Target, small ribosomal subunit protein eS24: MSQQIKIKVSDKVEGIVERDIQNNVANRRELYIKLFHIGSGTPSRKELVKAIASTFSTAEDLVVVKKVFTNYGSGISYARVNVYKDKDSLQKLEPQYLIGRDTGQKIKKGGKSAQKQQ

Starting nanobody binder, numbered sequentially along the chain: QVQLVESGGGLVQAGGSLRLSCAASRYNLGRGVTAWFRRAPGKEREFVAAINGPLGFIYYADSVKGRFTISRDHAKNTVSLQMNSLRPEDTAVYYCAIVELAPDPRDEEEYKYWGQGTRVTVSA

The predicted pose of the binder on its target:
Amino acid sequence: MSQQIKIKVSDKVEGIVERDIQNNVANRRELYIKLFHIGSGTPSRKELVKAIASTFSTAEDLVVVKKVFTNYGSGISYARVNVYKDKDSLQKLEPQYLIGRDTGQKIKKGGKSAQKQQ
Amino acid sequence: QVQLVESGGGLVQAGGSLRLSCAASRYNLGRGVTAWFRRAPGKEREFVAAINGPLGFIYYADSVKGRFTISRDHAKNTVSLQMNSLRPEDTAVYYCAIVELAPDPRDEEEYKYWGQGTRVTVSA
Repeated sequence: MSQQIKIKVSDKVEGIVERDIQNNVANRRELYIKLFHIGSGTPSRKELVKAIASTFSTAEDLVVVKKVFTNYGSGISYARVNVYKDKDSLQKLEPQYLIGRDTGQKIKKGGKSAQKQQ
Repeated sequence: QVQLVESGGGLVQAGGSLRLSCAASRYNLGRGVTAWFRRAPGKEREFVAAINGPLGFIYYADSVKGRFTISRDHAKNTVSLQMNSLRPEDTAVYYCAIVELAPDPRDEEEYKYWGQGTRVTVSA
């Protein structure tokens, strides 16, 4: 309850982590973030992903914004966010449409590459 | 500027235990990713373990799973590697490394700052 991790999303938007659940079965942290966006609109999911990844020293493609709730007119929003340990865990547990939505990229259509490790 | 100092190495018999410690100056190990790598004589440096400071995610090489435990002490600003059930093949110089962001914590090329290493010798 007292985890007061602060997230700077932009010059105008700051957040605090109000709930932080370690889910060892799913290999993820489950975050509930209160966002303050004074004089601006709700931050974009891409902005949130970038800020959260930076705050937690992890890659953007391991961060999934599940939902953003906004109290219109208040300058306060809430975001539910999952941060995964690795891509395998994320891909097993997150629906494809959320993966594409959060990155702003189209979901790959199963284009597999030959193994070229060397 | 950022400096890492490893300690806790030494000589130990097979089956024994050692605890390595990595202390950082001018860097908060609660941020970024901290890893242990090792280099055995005549071999390439290999990944041992890593911890993401903010998230607490922990990564181990398969060869050390169940025997080694990485942990972070926030009060002392140290990352430790508890090495149990040591084997002669664990003989190596162990290096602590850190970086602000490691998309692949197992990849040594991700890491920016390295310690000078601490020697661990495991006798039969």

All structures and binding outcomes here come from computed models of the complex, not from measurements.

What does L101Y do in the binder's CDR3 loop, where Leu101 rests against target Ser57 and Thr58?

Prediction: The mutant is slightly inferior by the score, so the starting design remains the parent. Tyr101 touches target Ala53 and Ser54 instead, hydrogen bonding to the latter. These gains apparently do not quite repay the loss of the original packing.

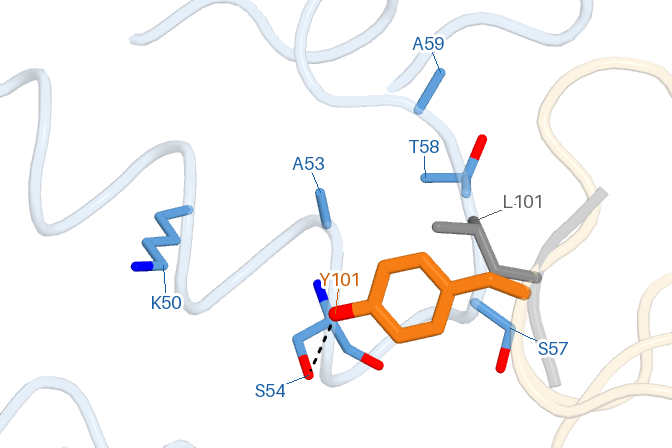
L101Y near target Ala53, Ser54, Ser57 and Thr58, with the old side chain gray, the new one orange and target residues blue. Throughout, dashed lines are the polar contacts of just the one model drawn; some don't hold up in repeat predictions, and the text doesn't count them.

How does L101I fare, replacing the same leucine beside target Ser57 and Thr58 with its isomer?

Prediction: Predicted binding is improved, and this mutant becomes the parent. Ile101 touches the same residues, so the contacts do not explain the gain. Branching nearer the backbone may steady the loop.

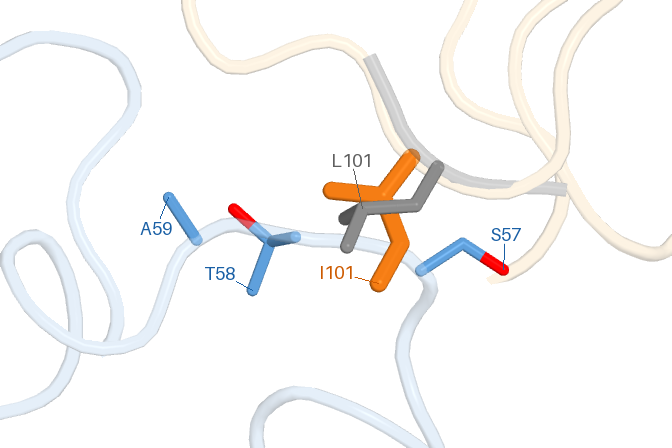
L101I beside target Ser57, Thr58 and Ala59.

In CDR2, binder Phe57 lies against target Asn27, Arg28, Arg29, Val83, Tyr84 and Lys85. What follows from F57D?

Prediction: The mutation is predicted to be severely damaging. The binder can no longer be placed reliably on the target. Despite the basic residues nearby, a small carboxylate probably cannot replace the ring's broad packing surface.

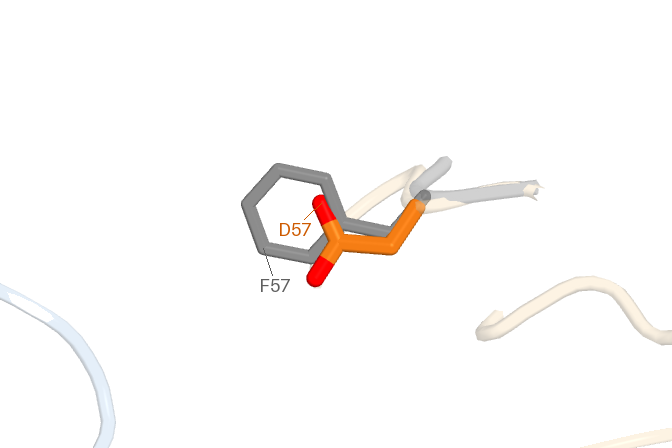
F57D, with the parent laid onto the mutant's pose.

What happens with I101P, given that binder Ile101 sits on target Ser57 and Thr58?

Prediction: Predicted affinity is far lower. Pro101 touches target Ser54 and Ser57 but leaves Thr58. Binder Ala102 and Pro103 gain backbone hydrogen bonds, while binder Gly32, Pro54 and Phe57 lose contacts. Proline's constrained backbone may reshape CDR3 and disturb the other loops.

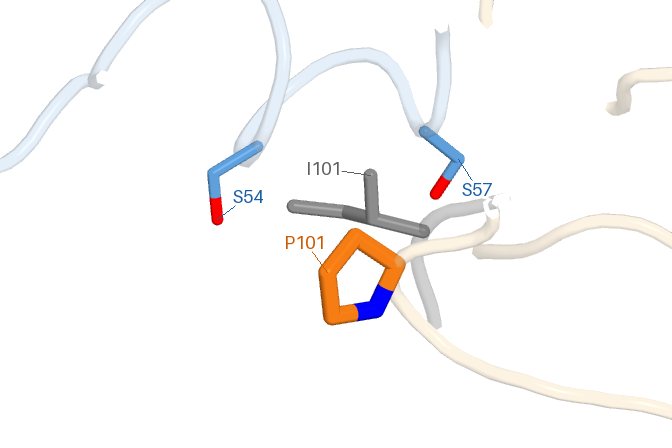
I101P near target Ser54 and Ser57, with the parent laid onto the mutant's pose.

Further along CDR3, binder Pro103 touches target Ala59. What is the effect of P103Y?

Prediction: It is expected to hurt. Tyr103 keeps target Ala59, reaches Lys112 and hydrogen bonds to the Lys109 backbone. Binder Asp104 adds contacts with target Gln115 and Gln117, and binder Ile101 with target Ser54. Most additions involve the target's polar tail, which may be too mobile to offer useful support.

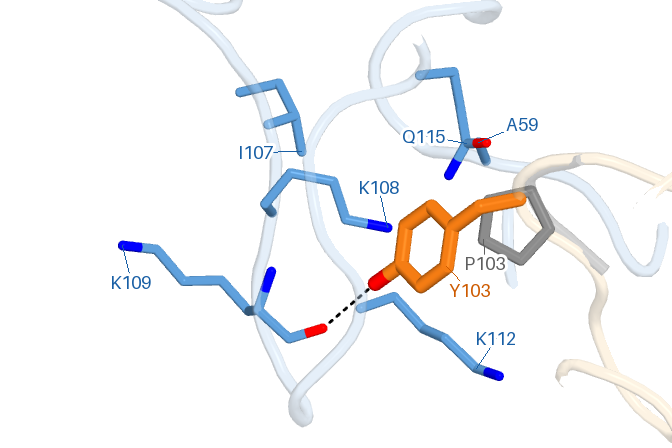
P103Y near target Ala59, Lys109, Lys112 and Gln115, with the parent laid onto the mutant's pose.

Binder Leu55 in CDR2 nestles among target Arg29, Phe56, Thr58 and Val83, and its backbone hydrogen bonds to Arg29. How does this site respond to L55W?

Prediction: Predicted binding is sharply reduced. The model yields no dependable arrangement of the complex. The likely cause is that tryptophan, although hydrophobic, is too bulky for the space leucine fills.

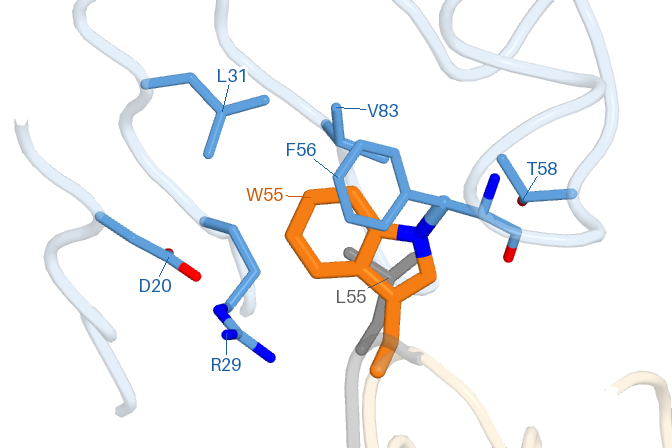
L55W among target Arg29, Phe56, Thr58 and Val83.

Binder Glu100 in CDR3 hydrogen bonds through its backbone to target Ser57. Does shortening the side chain with E100D matter?

Prediction: The mutant is inferior by the score. Asp100 keeps the bond, but binder Ile101 loses target Thr58 and binder Pro103 loses target Ala59. A carboxylate closer to the backbone may shift the loop and displace those neighbours.

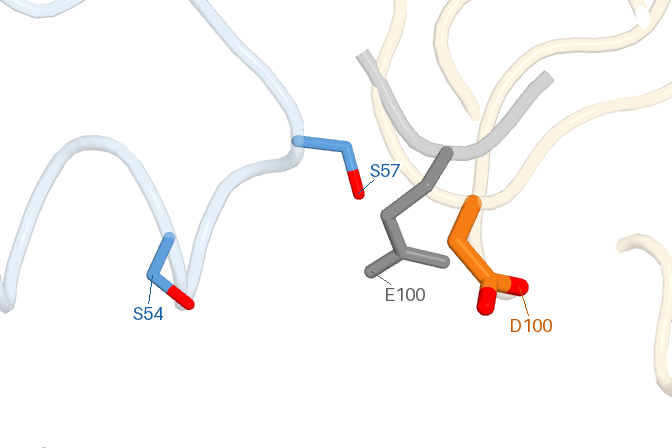
E100D beside target Ser54 and Ser57.

What about E100Q, which keeps the length but removes the charge of the glutamate bonded to target Ser57?

Prediction: Predicted affinity is lower. Gln100 bonds to target Ser57 through its side chain instead of its backbone, and binder Arg31 replaces Gly32 as a backbone partner of that serine. Removing the negative charge seems insufficient in itself, and the rearranged bonds may be less favorable.

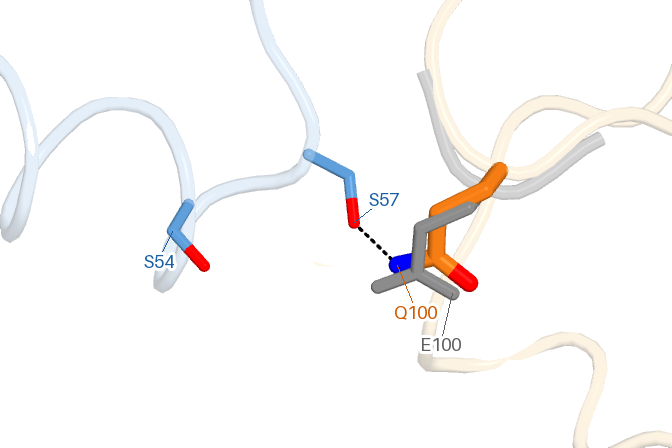
E100Q beside target Ser54 and Ser57.

Binder Leu55 fits among target Arg29, Phe56, Thr58 and Val83. What comes of moving its branch point with L55I?

Prediction: This mutation is predicted to be damaging. Ile55 keeps the backbone bond and most of the packing but misses target Thr58. Binder Ile101 gains target Ser54, yet binder Phe57 loses target Asn27 and Arg29, and binder Gly32 its bond to target Ser57. Shape appears to matter here as well as hydrophobicity.

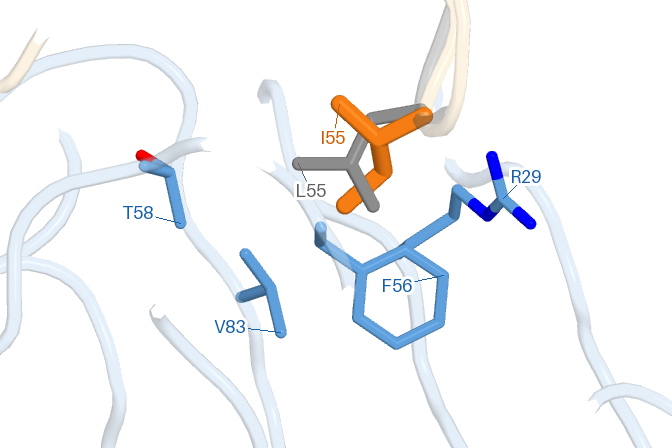
L55I among target Arg29, Phe56, Thr58 and Val83.

How does F57W play out, enlarging the binder ring that spans target Asn27 to Arg29 and Val83 to Lys85?

Prediction: Predicted binding is reduced. Trp57 touches and hydrogen bonds to target Gln22 but leaves Asn27. Binder Leu55 loses target Thr58 and Val83, and binder Tyr59 loses its bond to target Lys85. The larger ring probably fits at its neighbours' expense.

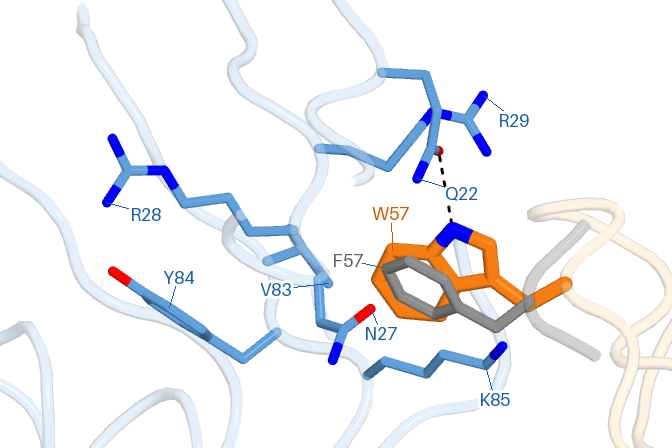
F57W among target Gln22, Asn27, Arg28, Arg29, Val83, Tyr84 and Lys85.

Binder Tyr59 in CDR2 leans on target Lys85 and hydrogen bonds to its backbone. What does Y59D do beside this positive residue?

Prediction: It is expected to hurt greatly. No trustworthy binding geometry emerges. Aspartate is probably too short to reproduce the tyrosine's bond and packing, and opposite charge alone seems a poor substitute.

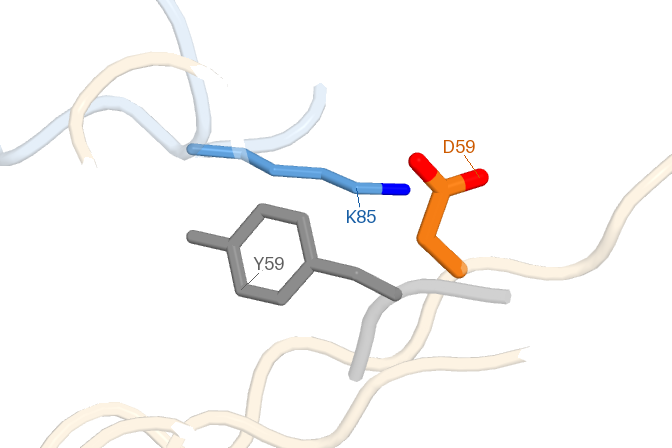
Y59D beside target Lys85.

What if L55V puts a smaller side chain where binder Leu55 meets target Arg29, Phe56, Thr58 and Val83?

Prediction: By the score, this mutant is far inferior. Val55 retains the backbone bond to target Arg29 but packs only against Phe56. Binder Phe57 loses target Asn27 and Arg29, and the bond to target Ser57 passes from binder Gly32 to Arg31. Valine likely underfills the site.

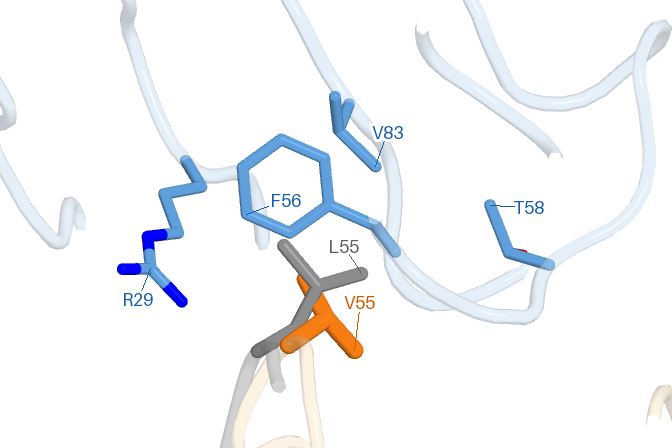
L55V among target Arg29, Phe56, Thr58 and Val83.

Binder Val99 in CDR3 has no consistent contact with the target. Does V99T make a difference?

Prediction: Predicted affinity is lower. Thr99 makes no lasting contact either, so the interface offers no explanation. The added hydroxyl might disturb the loop's internal support.

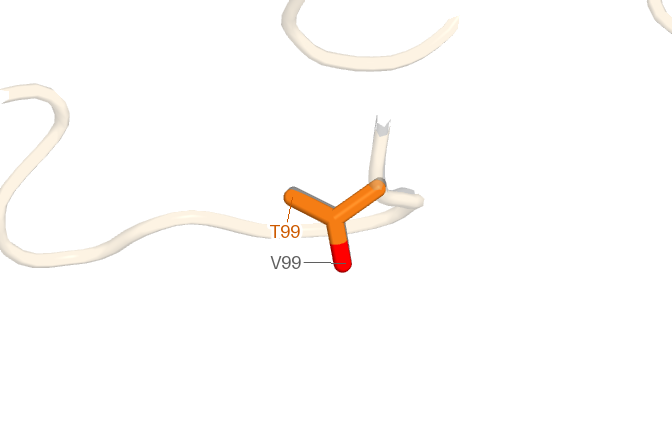
V99T, with no target residue close enough to be drawn.

What results from P103K, which swaps the binder proline on target Ala59 for a flexible, positive residue?

Prediction: The mutation is predicted to be advantageous, making L101I/P103K the parent. Lys103 still touches target Ala59. Binder Gly56 and Phe57 engage target Gln22, and binder Ile101 adds target Ser54. Meanwhile binder Phe57 loses target Arg29 and Tyr84, and binder Gly32 its bond to target Ser57. Unlike tyrosine, lysine may be attracted to nearby target Asp61, though no salt bridge is seen.

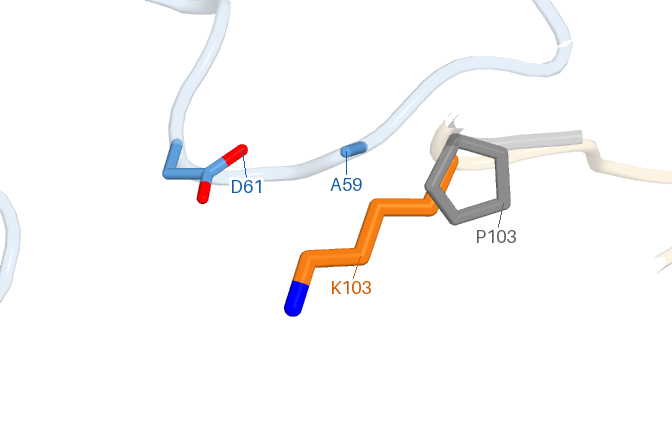
P103K near target Ala59 and Asp61.

In this parent, the backbone of binder Glu100 still bonds to target Ser57. What does reversing its charge with E100R do?

Prediction: It is expected to help, and the mutation is kept. Arg100 preserves that bond and adds hydrogen bonds to the side chain and backbone of target Ser54. Its long reach and donor groups plausibly supply what aspartate and glutamine do not, although those are tested on an earlier parent.

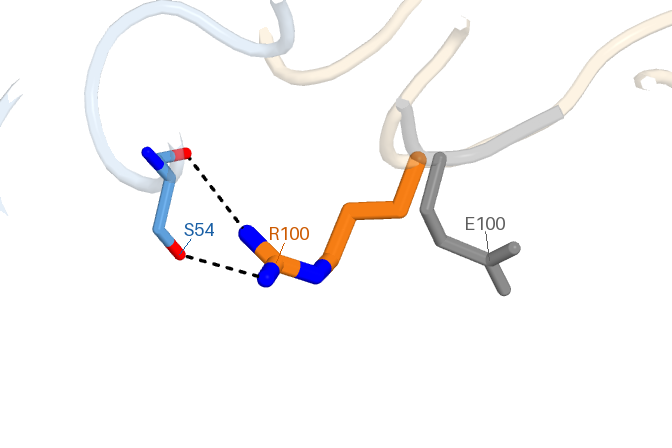
E100R beside target Ser54.

The best design overall, with predicted affinity far higher than the start, is E100R/L101I/P103K: QVQLVESGGGLVQAGGSLRLSCAASRYNLGRGVTAWFRRAPGKEREFVAAINGPLGFIYYADSVKGRFTISRDHAKNTVSLQMNSLRPEDTAVYYCAIVRIAKDPRDEEEYKYWGQGTRVTVSA

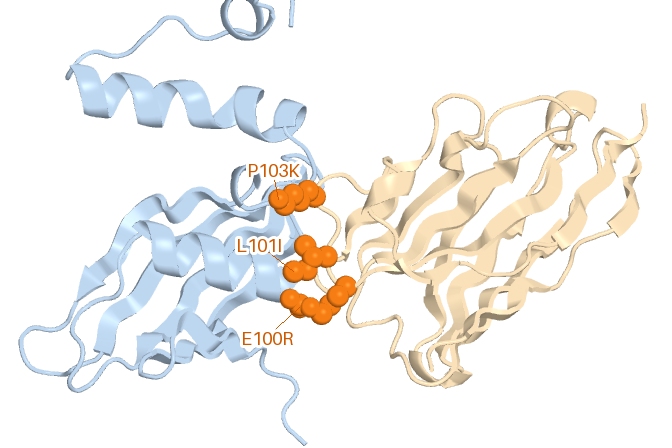
The whole final complex, target pale blue and binder pale orange, with side chains that differ from the start as orange spheres.

Against this target, the predictions favor a binder anchored by a closely fitted CDR2. They prefer leucine at binder position 55, among target Arg29, Phe56, Thr58 and Val83; phenylalanine at 57, against target Gln22, Asn27, Arg28 and Lys85; and tyrosine at 59, on target Lys85. Hydrogen bonds from binder Asn52 and the CDR2 backbone accompany this packing.

In CDR3, they favor arginine at 100 to reach target Ser54, isoleucine at 101 to cover target Ser54, Ser57 and Thr58, and lysine at 103 beside target Ala59, with valine retained at 99. They most strongly disfavor aspartate in place of the CDR2 aromatics, a larger or smaller side chain at binder position 55, and proline at 101. Extra contacts alone are a poor guide, since several mutants gain them while predicted binding is reduced.